# A nanobody against RadC, one swap at a time

The target is the DNA repair protein RadC from Negativicutes, possibly just one domain of it. The site combines helices, strands and loops from two separate stretches of the chain, and it faces all three binding loops (CDRs) of a 118-residue nanobody.

Target sequence: MNKDKPLMVRDLPTGERPREKLLSAGANNLSNAELLAILLRTGTKEDSVLRVAEKLLTQQKMYNGVCSLVNLSPQEMSKVKGIGIVKAVTICAALELGKRMLQQTVENEKIINSPATLAEFLMPRLRFEQKEQFMVVLLNMKNHIIANPVISVGSLNSAIVDAREIFKVAINYSAAALIMVHNHPSGDPTPSTEDINVTNKIAEAGNILDIKVLDHLIIGNDKYISLKEQGFF

Starting nanobody: QVQLVESGGGLVRPGGSLRLSCAASGSSVSIYTMGWYRQAPGKQRELVARILTSGSTKYADSVKGRFTISRDNAKNAVYLQMNSLKPEDTAVYYCNARGWLDRSEEYWGQGTQVTVSS

Computed backbone of the complex, before any changes:
Amino acid sequence: MNKDKPLMVRDLPTGERPREKLLSAGANNLSNAELLAILLRTGTKEDSVLRVAEKLLTQQKMYNGVCSLVNLSPQEMSKVKGIGIVKAVTICAALELGKRMLQQTVENEKIINSPATLAEFLMPRLRFEQKEQFMVVLLNMKNHIIANPVISVGSLNSAIVDAREIFKVAINYSAAALIMVHNHPSGDPTPSTEDINVTNKIAEAGNILDIKVLDHLIIGNDKYISLKEQGFF
Amino acid sequence: QVQLVESGGGLVRPGGSLRLSCAASGSSVSIYTMGWYRQAPGKQRELVARILTSGSTKYADSVKGRFTISRDNAKNAVYLQMNSLKPEDTAVYYCNARGWLDRSEEYWGQGTQVTVSS
């Protein structure tokens, strides 16, 4: 009696084993079944963990197999042989983290269509700061906010002018454009000559790198100035 | 697509007053830099007044103290109050809206005639 046993993960070359493959090639190079196999850790006597993962992915006929899992309770997942309640809870937790990441992305896709709207979004964060903070609002091709990191804290004279740090961050986020933002702790958003000169220098660098500097907002106490609207650049 | 329609122009004697209105449709005036421009016969179009998205205003030197630009977001309209009118204020007055992130996004109204004459 010769039974065809499934190929177990331990029978794969090291570089093909899901956990080892993730370490060597990165998570984006794994299939959905391979990612689930890592979370499941073990299969059954009859099925490899990859096979168990495949069965879970095909249990529902939905768009994109992974999306079919988002509405399954742990009890529903555990109907798949090899997935007990502990493994099901682990998968549910991973899916919940993914859902929260998607929700955060949707919130960050708030349409910013005026300097007033952006200032209103940032004002609660910046209006009471005791030190100057310089930040960039990074935008995609559709002018949706990708991220809004702080670049420096403290005196912003010549130190806020490091184009290398600004565009390193912009490139790392794959930004198409950016908006410069800083606060004046005095509460008066009136730009200094230095603020204007720095803006022009960074904008020129952005044109060379094809990452346009669309504006520079200066945030005061319940007031702001857009250098673009004011015509400074 | 934003559409701008001016109204309130007409004939007025020197020293008189007019209020121009610009009604917008298709989008909110609150997201644009709004402005009034004028063009007299044989002259180039010139800025008269501008109101920024912040509410800050700018005026041509020739109209400071006499003209006031305002915006009513609830009515989606922009106004130009013109006081102490002079014959040199005679022109076609145009409403303008200019986008923030895409400065090539710009809209003009059809214009309204203002004539200051005895």

The structures, and every judgement of whether a swap helps, hurts or leaves binding alone, come from computation rather than measurement. Each trial is compared with the baseline, the best design up to that point.

Numbering runs sequentially along each chain and follows no antibody scheme. Residues named here with numbers up to 103 belong to the binder, and those from 112 upward to the target. At the start, CDR1 touches the target's Asn113, Ser114 and Glu229, CDR2 lies mainly along Tyr224, Glu229 and Gln230, and CDR3 covers a patch that includes Ile112, Ile179 and Asp215.

## The edge of CDR1

In trial 1, the p.Val29Ile variant is predicted to be a weaker binder than the baseline. Neither valine nor the slightly longer isoleucine makes steady contact with RadC, and the only addition is binder Leu52 resting against Gln230. The contacts do not explain the loss, and Val29 stays.

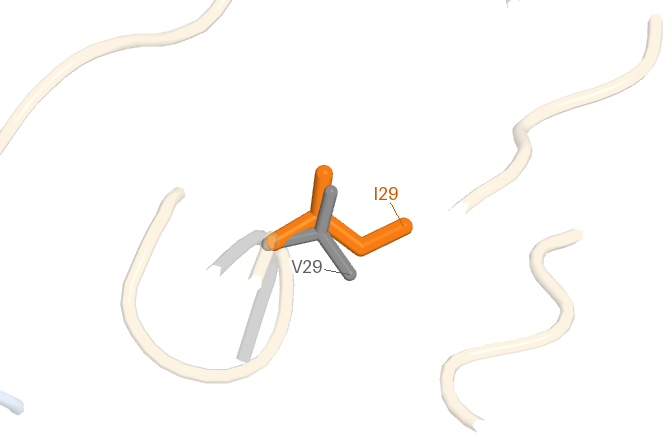
The p.Val29Ile swap has no target residue near enough to draw; close-ups show old side chains in gray, new ones in orange and target residues in blue. Dashes in these pictures mark polar contacts in a single prediction; the description keeps to bonds found in a majority of the models.

In trial 2, the predicted binding outcome for p.Ser30Tyr is a gain. Serine only grazes the target's Ser114, whereas tyrosine packs against Ala116 and Glu120 and hydrogen-bonds to the latter. Binder Thr53 also picks up a backbone hydrogen bond to Tyr224. A long ring with a polar tip probably suits this spot because it can both cover the helix and reach a carboxylate. Tyr30 joins the baseline.

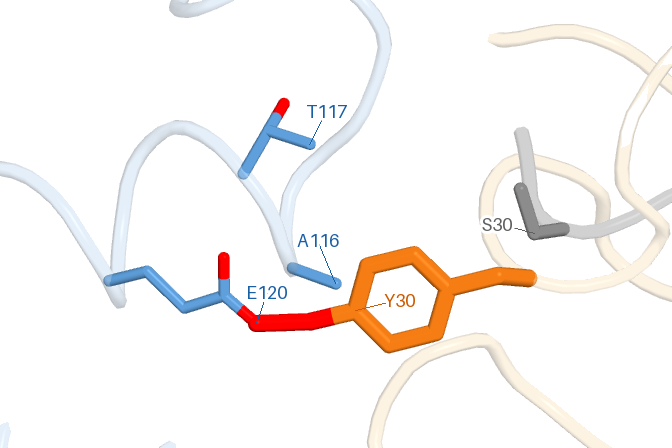
The p.Ser30Tyr swap with target Ala116, Thr117 and Glu120.

## CDR2 and CDR3 side by side

Introduced together in trial 3, p.Leu52Tyr and p.Arg103Gly produce no net change in predicted binding. Tyrosine lies against the same target residues as leucine, Glu229 and Gln230, so its larger ring finds no new partner. Glycine gives up arginine's faint touch on Asn113, and binder Trp100 loses contact with that residue too. Neither swap is kept.

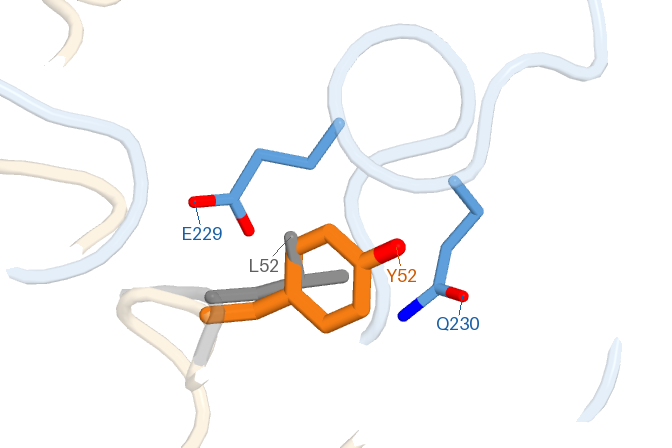
The p.Leu52Tyr swap with target Glu229 and Gln230.

In trial 4, the pair p.Ser54Asn and p.Leu101Ile enhances predicted affinity. Asparagine keeps serine's packing and backbone hydrogen bond with the target's Tyr224, and adds a bond from its side chain to that residue's backbone. Isoleucine keeps leucine's contact with Leu214 and also reaches Ile112, while binder Trp100 lets go of Asn113. Either the extra polar link or the added nonpolar packing could be responsible. Both swaps carry forward.

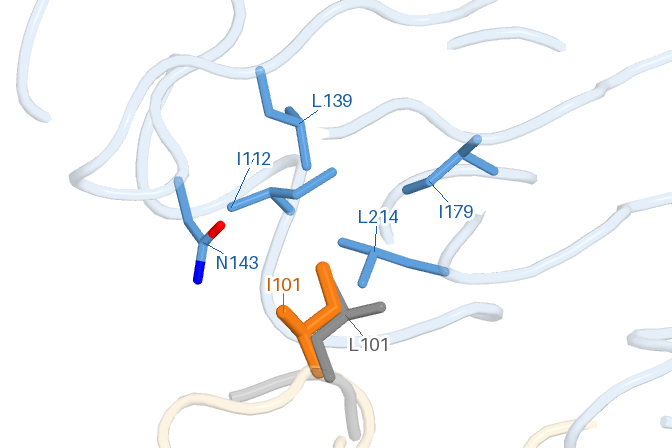
The p.Leu101Ile swap with target Ile112, Leu139, Asn143, Ile179 and Leu214.

## Across the three loops

In trial 5, the combined effect of p.Thr33Val, p.Arg98Glu and p.Arg103Glu on predicted binding is favorable. Valine is about threonine's size but has no hydroxyl, so a hydrogen bond to the target's Glu229 gives way to packing. Positions 98 and 103 make no steady target contact before or after, although binder Trp100 gains a backbone hydrogen bond to Lys228. Replacing two positive charges with negative ones may act at a distance or alter the loop's shape, but no single swap can take the credit. All three enter the baseline.

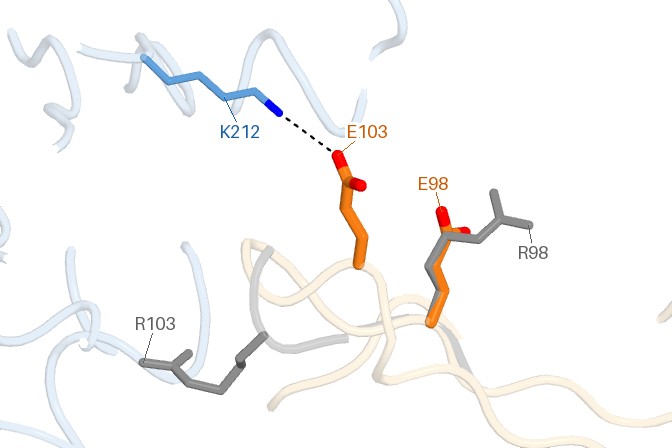
The p.Arg103Glu and p.Arg98Glu swaps with target Lys212, the old binder laid onto the new pose.

In trial 6, the variant carrying p.Tyr30Phe, p.Val33Ile and p.Asn54Gly is predicted to be a far weaker binder. Phenylalanine lacks only tyrosine's hydroxyl, yet it loses both the bond to Glu120 and the packing on that target helix. Isoleucine meets Glu229 as valine does, while glycine retains only the backbone bond to Tyr224. Nearby, binder Ile31 leaves Ser114, and Thr53 trades its backbone bond to Tyr224 for packing on Ser114 and Pro115. The missing polar groups are plausible causes, though the swaps are not separated. The baseline stands.

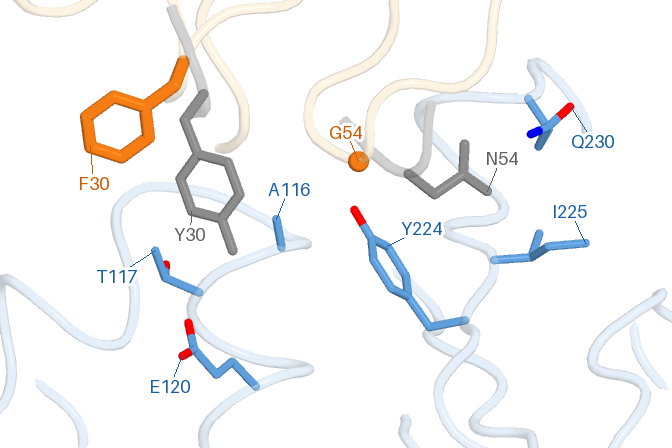
The p.Asn54Gly and p.Tyr30Phe swaps with target Ala116, Thr117, Glu120, Tyr224, Ile225 and Gln230.

## The patch under CDR3

In trial 7, the predicted outcome for p.Ile101Trp is a large loss. In the current baseline, isoleucine sits against the target's Asn143 and Leu214. Tryptophan keeps both and adds Asn113, Leu139 and Ile179, but its neighbor Trp100 loses Ile112 and picks up Asn113. Two bulky rings may crowd each other here, a reminder that touching more residues need not mean fitting better. Ile101 stays.

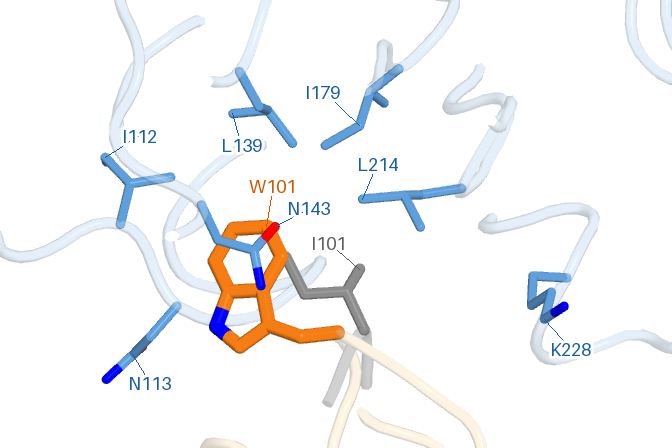
The p.Ile101Trp swap with target Ile112, Asn113, Leu139, Asn143, Ile179, Leu214 and Lys228.

Introduced into the baseline in trial 8, p.Tyr30Ser and p.Trp100Phe produce a large drop in predicted binding. Serine merely brushes the target's Ala116 and no longer reaches Glu120. Phenylalanine still covers Ser114, Pro115, Ile179 and Asp215, and adds Asn113, but it loses Ile112, Leu118 and the hydrogen bonds to Asp215 and Lys228. Its smaller ring has no NH to offer the aspartate. Trial 2 already favors tyrosine over serine, so the cost of changing Trp100 alone is uncertain. Both swaps are dropped.

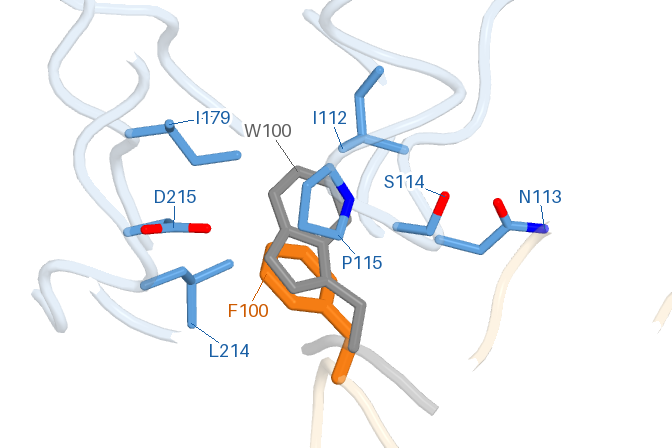
The p.Trp100Phe swap with target Ile112, Asn113, Ser114, Pro115, Ile179, Leu214 and Asp215.

## CDR2 along Tyr224 to Gln230

In trial 9, the pair p.Thr53Asn and p.Ser56Asn sharply reduces predicted affinity. Threonine bonds to the target's Tyr224 and Glu229 through both side chain and backbone. Of those bonds, asparagine keeps only the backbone one to Glu229, while packing on Glu229 and Pro115. Position 56 skims Gln230 either way. Binder Tyr30 gains Thr117 and Ile31 loses Ser114. The broken network at 53 is the likeliest cause, suggesting that one polar side chain cannot simply stand in for another. Neither swap is kept.

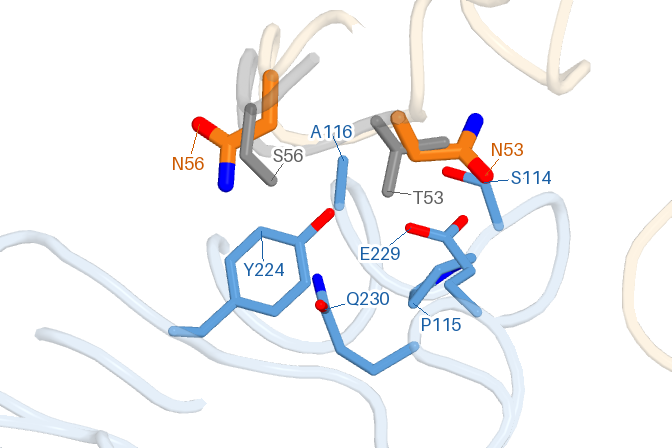
The p.Thr53Asn and p.Ser56Asn swaps with target Ser114, Pro115, Ala116, Tyr224, Glu229 and Gln230.

In trial 10, the predicted effect of p.Asn54Trp is strongly detrimental. Asparagine fits against the target's Tyr224 with hydrogen bonds, but the tryptophan variant cannot be placed on RadC with confidence, so its contacts are unknown. The ring may be too large for a position so close to the target's backbone. Asn54 stays.

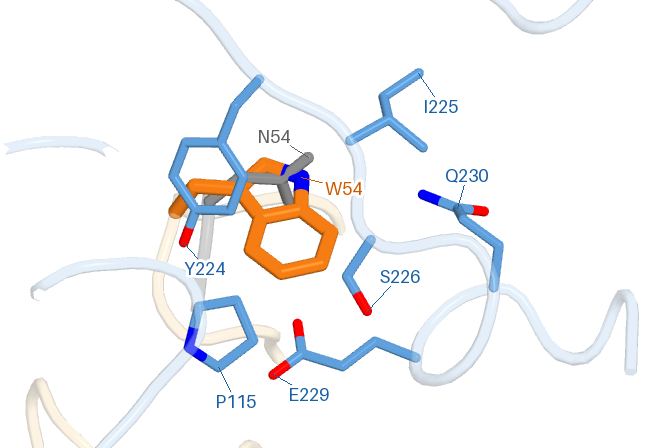
The p.Asn54Trp swap with target Pro115, Tyr224, Ile225, Ser226, Glu229 and Gln230, the variant laid onto the earlier design's pose.

In trial 11, the p.Ser56His variant is predicted to bind about as well as the baseline. Where serine hardly reaches the target's Gln230, histidine hydrogen-bonds to it and packs against Ile225. Binder Leu52 also gains contact with Gln230. These additions may only repay the cost of pulling polar groups away from water. Ser56 is retained.

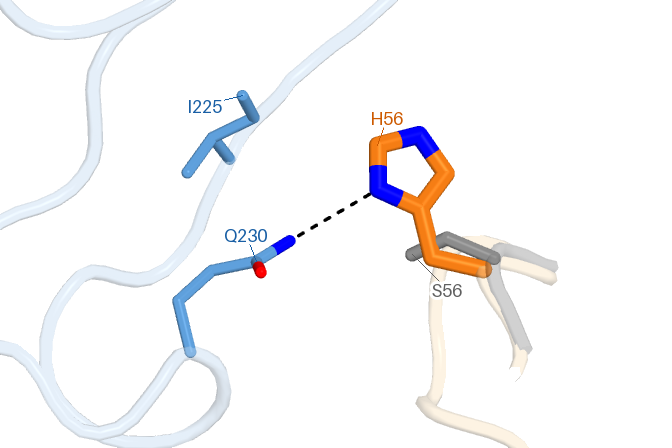
The p.Ser56His swap with target Ile225 and Gln230.

In trial 12, the predicted outcome for p.Ile31Gln, p.Leu52Arg and p.Lys58Asn together is a loss. Glutamine keeps isoleucine's contact with the target's Asn113 but loses Ser114. Arginine still packs on Glu229, adds Gln230, and bonds to the backbone of Glu229 rather than its charged tip. The shorter asparagine loses lysine's bond to the Gln230 backbone, although binder Ser56 now bonds to that residue. The losses at 31 and 58 may outweigh these additions, and none of the swaps carries forward.

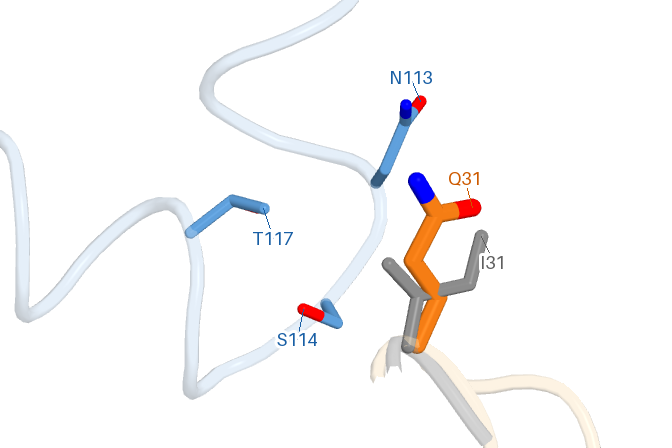
The p.Ile31Gln swap with target Asn113, Ser114 and Thr117.

## Position 54 and the flanking loops

Introduced in trial 13, p.Asn54Ser and p.Ile101Ser produce a large loss in predicted binding. Ser54 still lies against the target's Tyr224 but lacks asparagine's side-chain bond. Ser101, small and polar, loses both Asn143 and Leu214. Binder Thr53 and Trp100 also lose their backbone bonds to Tyr224 and Lys228, respectively, while Trp100 gains Asn113. Both loops appear to loosen, and the baseline is unchanged.

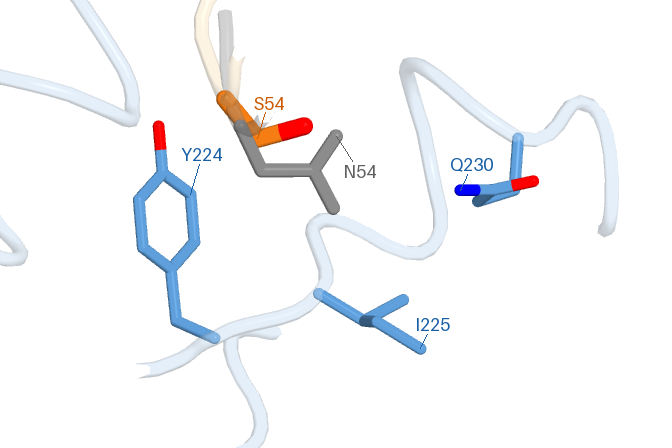
The p.Asn54Ser swap with target Tyr224, Ile225 and Gln230.

In trial 14, the combination of p.Tyr30Ser, p.Val33Thr and p.Asn54Ser greatly reduces predicted affinity. All three restore starting residues. Ser30 loses the target's Ala116 and Glu120, and Ser54 again lacks the side-chain bond to Tyr224. Binder Thr53 gives up its backbone bond there and gains packing on Pro115. Thr33 recovers its hydrogen bond to Glu229, apparently too little to compensate. The swaps are discarded.

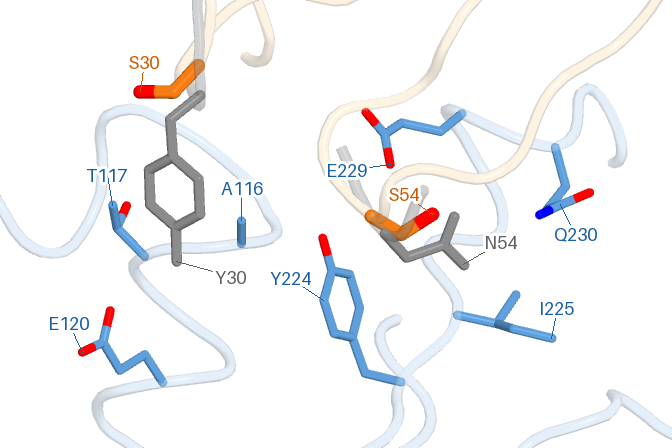
The p.Asn54Ser and p.Tyr30Ser swaps with target Ala116, Thr117, Glu120, Tyr224, Ile225, Glu229 and Gln230.

## The whole interface

The best design is the baseline from trial 5, carrying p.Ser30Tyr, p.Thr33Val, p.Ser54Asn, p.Arg98Glu, p.Leu101Ile and p.Arg103Glu. It is predicted to bind far better than the start, with a confidently modelled interface.

Final nanobody: QVQLVESGGGLVRPGGSLRLSCAASGSSVYIYVMGWYRQAPGKQRELVARILTNGSTKYADSVKGRFTISRDNAKNAVYLQMNSLKPEDTAVYYCNAEGWIDESEEYWGQGTQVTVSS

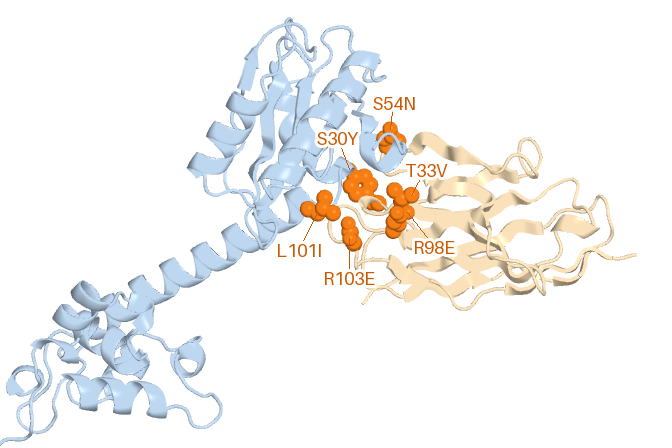
The final complex, with the target in pale blue, the binder in pale orange and side chains that differ from the start as orange spheres.

Against this RadC site, the predictions favor three main attachments. In CDR1, Tyr30 supplies a ring and a hydroxyl for the target's Ala116 and Glu120, and it is the only improvement shown by a lone swap. In CDR2, the compact polar pair Thr53 and Asn54 bonds to Tyr224, with Thr53 also holding Glu229. In CDR3, Trp100 spans a largely nonpolar patch and bonds to Asp215, beside a medium-sized aliphatic residue, Ile101, on Asn143 and Leu214.

Binder Ile31, Val33, Leu52 and Lys58 provide supporting contacts, while Glu98 and Glu103 are favored only as part of a group. Positions 52 and 56 appear to accept larger rings without predicted benefit. The predictions argue against tryptophan at 54 or 101 and isoleucine at 29, and, less directly, against shrinking 100 or 101 or giving up the side-chain hydrogen bonds at 30, 53 and 54.